The binder covered a mostly helical surface of an Hpt domain-containing protein from Paracoccaceae, where a patch rich in leucine lay beside polar and charged side chains. This account describes computed structures and predicted binding, none of it measured in an experiment.

Target sequence: MTARICDQMQLDALLSLGGRALSDQFVADLARCETHFIEALGVASTDKRQGLELARRALHELRGIALTVGATSLSRQCAKAEALCDLGHLQDVVEARAEILATCDALTKLIRDYPEGTSL

Starting minibinder, 89 residues: MSEKEEKEREKAVEAILEVKELFGNAGKGGEYSDEEVRMAEEQIEEYKEEFKDMPILFMLLSLQSRNFVESVEESRRAREELEEEEEEQ

Computed backbone of the complex, before any changes:
């Protein structure tokens, strides 16, 4: 359901103000942060501390984007995973990856598919 | 459409992106301190005052501030829960 991914009223307000340029910016930012998160977990396989710090940074940026657009599910998932990084719980972060990526992909699709310039 | 409306949109987009940067830059170490929360809320209130005659943006900033505060509260509870689980192991 769209409400689980993002507050529709908040998303409507955001994208009506920012238009296609803003939605493209958010899509690009989400993709970049998602890539950084995936790469960080790869680093963690050989350097746990560095990988977790990189993952924490990516998750924190994802959380910030999520808060901005009204994606509370992604924000919550990122905040919990960030805490797991701080506690050194690498396996738990790895186990959380699938849900975070799925939610991030769903949000990206929702923003990308937002009907910009729809006739009145 | 008008040049005035386009300038207002540009200012709104800049504020939105600055709020995004605010959320992404606060909370060094993954948990926001009370000071960082207060500073972020103050910055958003400054934007709300600046844009008080743009109702859609004013509403959006209010929602973003609420989302932020709720996220901090949830994060603090989640960390406490995780620490309790660690102690039980």

In the starting model, the binder's I16, I56, L57 and L60 covered the patch formed by the target's A13, L14, L17 and L22, while binder F23 rested against target G64, L67 and T68. The binder's first helix and a following loop reached the target's H60. Its third helix ran from the target's Q10, past R63 and S75, to H89.

Each mutant carried one change to the binder and was compared with the reference, the best design up to that point.

## Mutant 1: R9K

R9K was predicted to leave binding about the same. In the binder's first helix, arginine had only grazed the target's S16, L17 and G19, and lysine stayed similarly loose beside S16 and L17. The change preserved the positive charge at a marginal contact, and it was not kept.

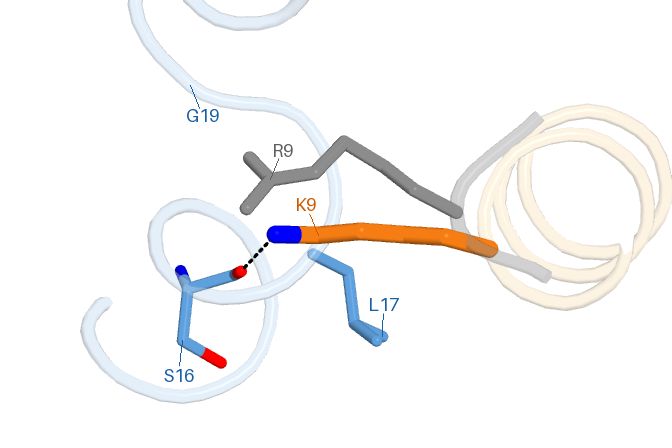
R9K near target S16, L17 and G19, with the old side chain in gray, the new one in orange and target residues in blue. Throughout, dashed lines are the polar contacts of just the one model drawn; a bond that most other predictions lack is treated as absent in the text.

## Mutant 2: V72D

V72D was computed to be unfavorable. Both side chains, in the third helix, only brushed the target's R63, so aspartate gained no salt bridge. Elsewhere, binder Q64 and N67 added hydrogen bonds, but I16 lost contact with target L22, and F23 with target G64 and T68. Replacing a nonpolar side chain may have shifted how the helices sat.

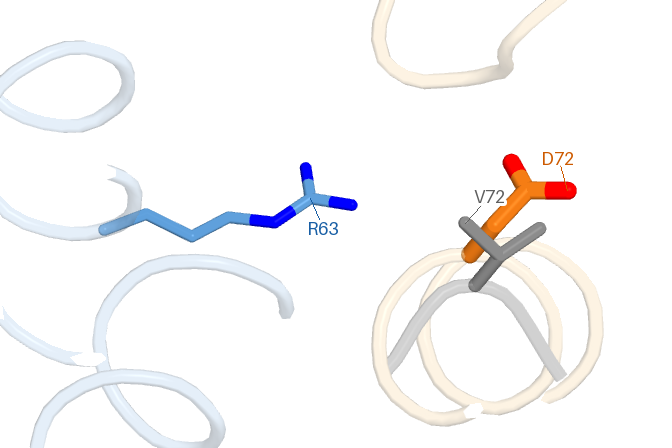
V72D beside the target's R63.

## Mutant 3: Y32D

Predicted binding hardly moved with Y32D, which was set aside. The loop tyrosine had lain against the target's H60 and R63, whereas aspartate found no lasting partner. Binder I16 meanwhile reached target F26. Either the ring contributed little or that new contact offset its loss.

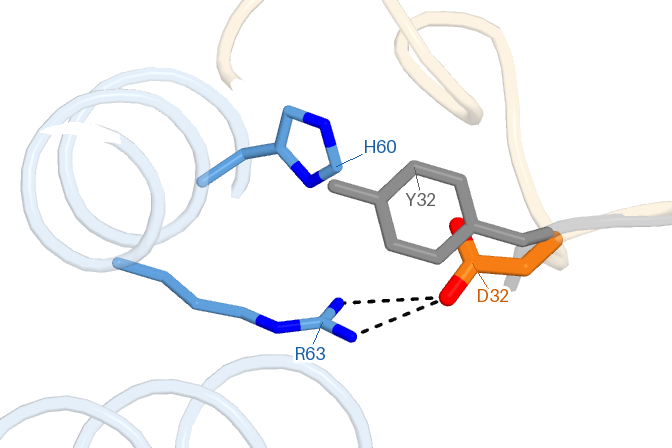
Y32D with target H60 and R63.

## Mutant 4: A26Q

A26Q was computed to be neutral and was not adopted. This loop residue hydrogen-bonded to the target's H60 through its backbone, which glutamine could do as well as alanine. Binder Y32 also gained a hydrogen bond to that histidine, without evident benefit.

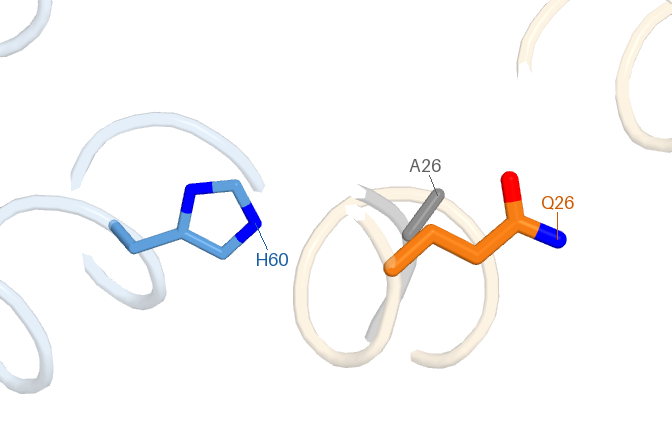
A26Q next to the target's H60.

## Mutant 5: F68E

F68E was predicted to impair binding severely. The phenylalanine, in the third helix, had made only glancing contact with the target's L67. The mutant could not be placed reliably on the target, leaving its contacts unknown. One possibility is that the ring supported the binder's own hydrophobic core, where a charge would be costly.

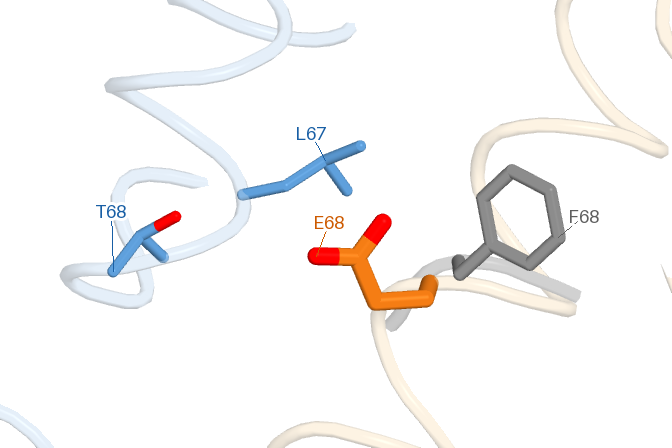
F68E with target L67 and T68.

## Mutant 6: K20V

K20V made little difference to predicted binding, and lysine stayed. From the first helix, it had stretched across the target's F26, I65 and T68 and formed a salt bridge with D29. The short valine retained only T68, and binder F23 lost its own contact with that threonine. The salt bridge seemed dispensable, perhaps because water competes well for exposed charges.

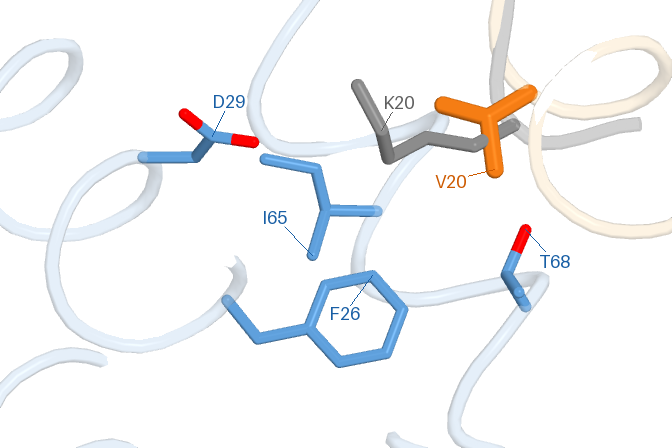
K20V among target F26, D29, I65 and T68.

## Mutant 7: V72S

The computed effect of V72S was unfavorable. Serine, like valine, scarcely met the target's R63. New contacts appeared at binder V13, G30 and Q64, but I16 again left target L22, and K20 lost target F26 and D29. Since both aspartate and the uncharged serine fared worse, the likelier common cause was the loss of valine's nonpolar bulk.

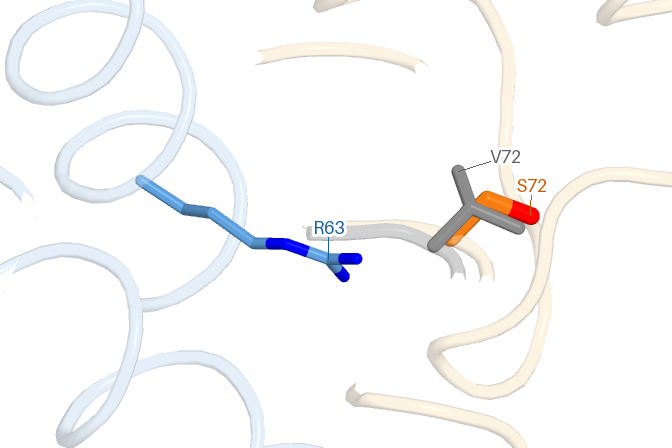
V72S beside target R63.

## Mutant 8: N67H

N67H was predicted to improve binding and became the reference. Asparagine, in the third helix, had hydrogen-bonded to the target's Q10. Histidine preserved that bond, added one to target D7, and lay against D7 and T72. Its ring can both hydrogen-bond and offer a flat packing surface, which probably suited this polar site. Along the same helix, binder L63, L82 and E83 gained contacts with target M9, A83 and L87, respectively.

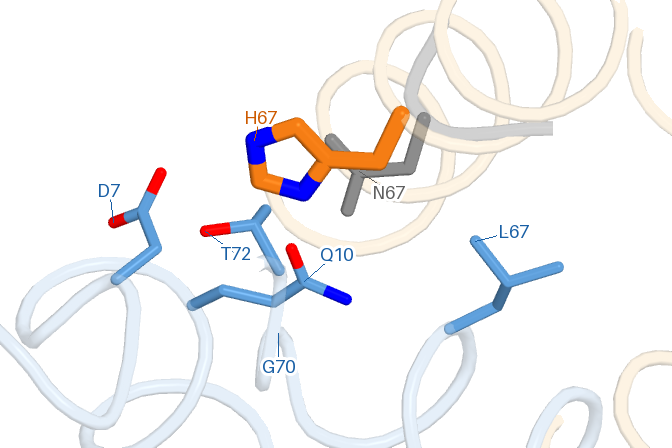
N67H with target D7, Q10 and T72.

## Mutant 9: S71Y

Added to the N67H reference, S71Y was computed to be unfavorable. The third-helix serine had hydrogen-bonded to the target's R63 and S75, with a further bond from its backbone to R63. Tyrosine lost these bonds and instead lay against target R63, L67, S75 and A79, while R63 bonded to the backbone of binder F23 and A26. Broader packing apparently could not replace a compact polar network.

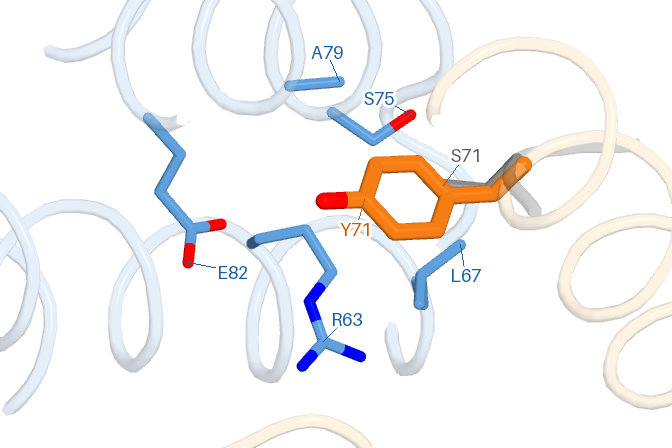
S71Y among target R63, L67, S75 and A79.

## Mutant 10: R79Y

R79Y was computed to be favorable, and it joined N67H in the reference. Late in the third helix, arginine had touched the target's A83 and formed a salt bridge with D86. Tyrosine hydrogen-bonded to D86 and spread over A83, D86 and L87, while binder E74 settled against target R76. The likely advantage was a ring that covered nonpolar surface while still giving the aspartate a partner.

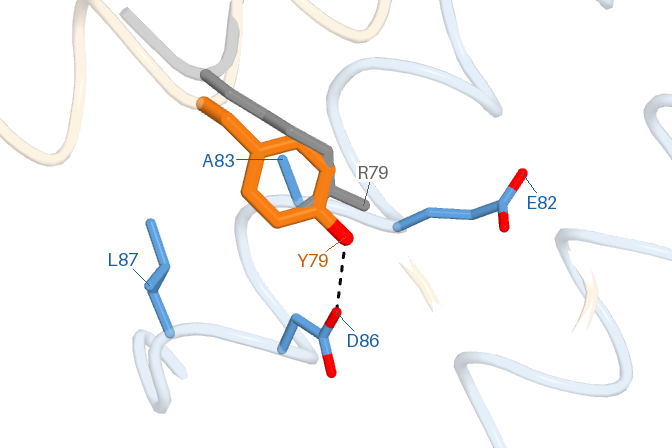
R79Y with target A83, D86 and L87.

## Mutant 11: L17W

Against the new reference, L17W left predicted binding essentially level and was not retained. The binder's leucine, in the first helix, had skimmed the target's L22 and Q25. Tryptophan pressed against both and reached target F26, and binder K20 gained contact with target I65. The contacts did not explain why this fuller coverage brought no benefit.

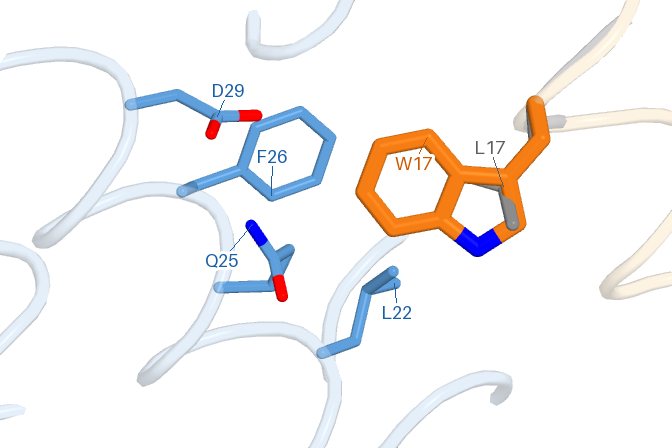
Binder change L17W with target L22, Q25 and F26.

## Mutant 12: K20R

K20R was computed to be neutral, so lysine remained. Arginine kept the contacts with target F26 and T68 and the salt bridge to D29, adding I65 and a salt bridge to E61. It also approached the target's positively charged R32, and binder E83 and E86 lost packing contacts. Gains and losses may have canceled, although the valine result also suggested a tolerant position.

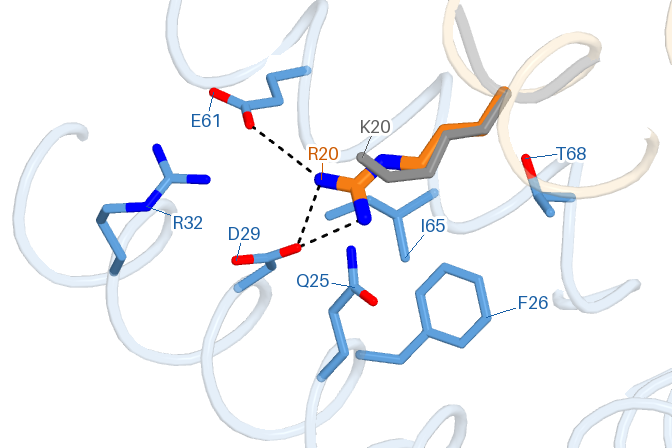
K20R among target F26, D29, R32, E61, I65 and T68.

## Mutant 13: S71Y

With R79Y now present, S71Y was predicted to impair binding greatly. Tyrosine again traded the serine's hydrogen bonds with target R63 and S75 for packing against R63, L67, S75 and A79. The repeat strengthened the case for a small hydrogen-bonding residue, though the contacts did not account for the larger penalty.

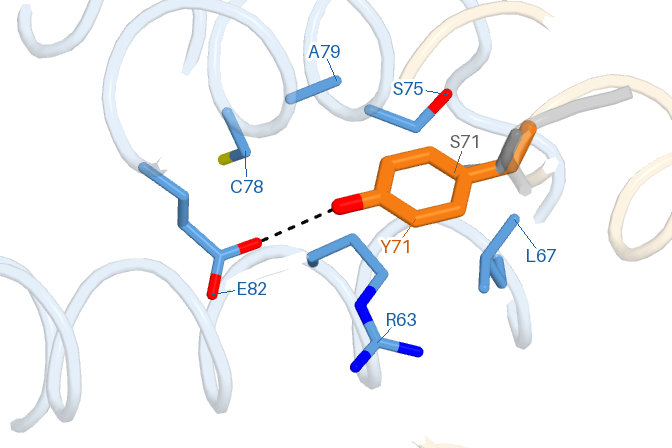
S71Y with target R63, L67, S75 and A79.

## Mutant 14: E74M

No clear shift in predicted binding followed E74M, and it was dropped. The third-helix glutamate had both leaned on the target's R76 and formed a salt bridge with it. Methionine kept only the packing, suggesting that the charge pair was not essential.

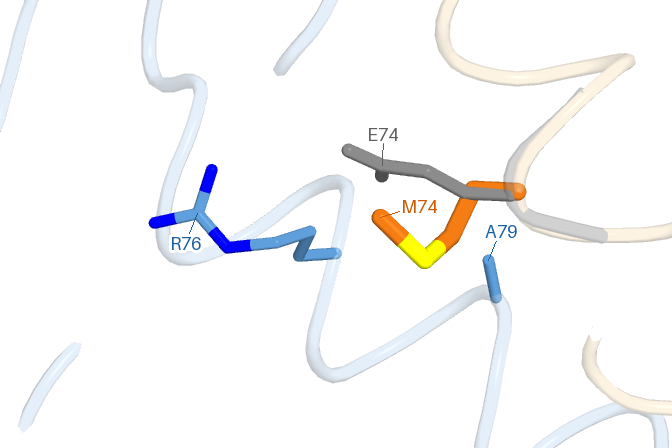
E74M near target R76 and A79.

## Mutant 15: R9L

R9L was computed to be neither favorable nor unfavorable and was not kept. In this reference, the arginine hydrogen-bonded to the backbone of target S16. Leucine exchanged that bond for nonpolar contact with target L17, while binder E86 stopped resting on target H89. As with lysine, the position seemed to accept a different side chain readily.

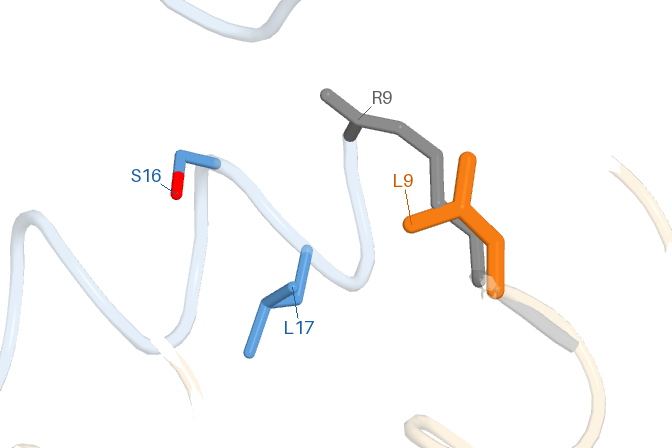
R9L beside target S16 and L17.

## Mutant 16: E83Q

Binding was predicted to be similar with E83Q, which went no further. Glutamate, near the end of the third helix, had rested on the target's L87. Glutamine made looser contact, and binder E86 lost its packing against target H89. With no salt bridge at stake, removing the charge apparently mattered little.

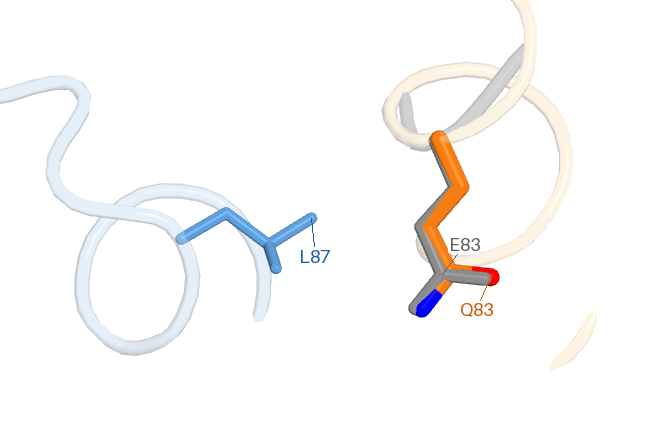
E83Q next to the target's L87.

## Mutant 17: L63F

L63F had no appreciable computed effect, and leucine was retained. Both side chains reached from the third helix to the target's M9 and Q10. Binder Q64 gained packing against target T68, but binder M59 and E86 lost theirs against target M9 and H89. The larger ring seemed only to redistribute contacts.

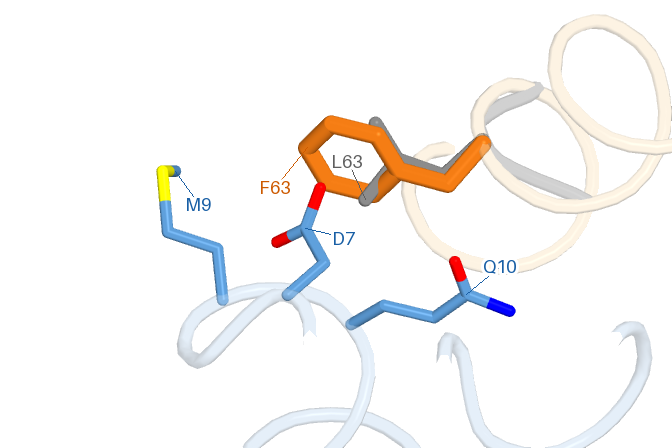
L63F with target D7, M9 and Q10.

## Mutant 18: A12K

A12K was predicted neither to improve nor to impair binding and was left out. Alanine, in the first helix, had sat against the target's L17, which lysine only grazed. A flexible, charged side chain can turn toward water, which may explain why it was tolerated beside a leucine.

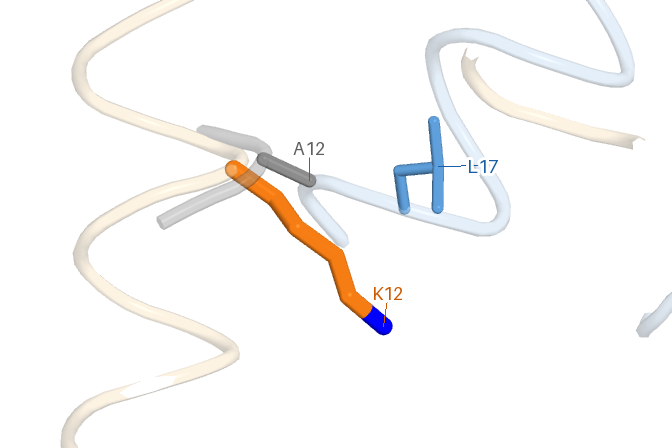
A12K beside the target's L17.

## What the predictions favor

The best design overall carried N67H and R79Y. It was predicted to bind better than the starting minibinder, and its interface was modelled with confidence.

Final sequence: MSEKEEKEREKAVEAILEVKELFGNAGKGGEYSDEEVRMAEEQIEEYKEEFKDMPILFMLLSLQSRHFVESVEESRRAYEELEEEEEEQ

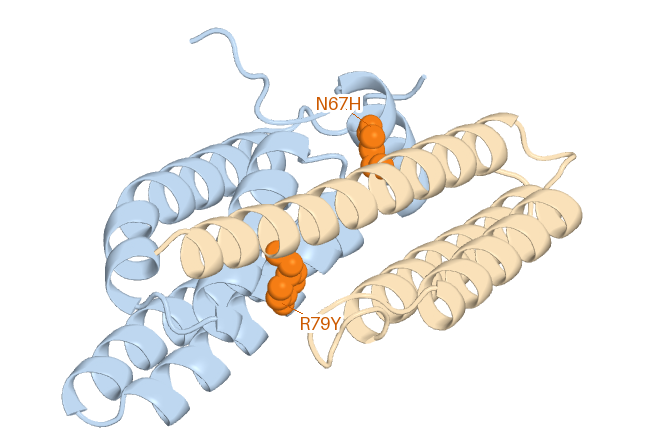
The whole final complex, with the target in pale blue, the binder in pale orange and the changed side chains, N67H and R79Y, as orange spheres.

In the final model, binder I16, I56, L57 and L60 covered the target's leucine patch, and F23 lay over target G64, L67 and T68. These residues were never changed, so the case for keeping them hydrophobic rested on their contacts alone. Binder positions 9, 12, 17, 20, 26, 32, 63, 74 and 83 tolerated the changes tried, and extra bulk or an added salt bridge there brought no predicted gain.

The clearest preferences lay along the binder's third helix. The predictions favored rings that both pack and hydrogen-bond at two sites: histidine at 67, facing target D7, Q10 and T72, and tyrosine at 79, facing target A83, D86 and L87. Between them, they favored the small serine at 71, bonded to target R63 and S75, and the nonpolar F68 and V72, which may have supported the binder's shape. They argued against a bulky aromatic at 71, a small polar or acidic residue at 72, and a negative charge at 68.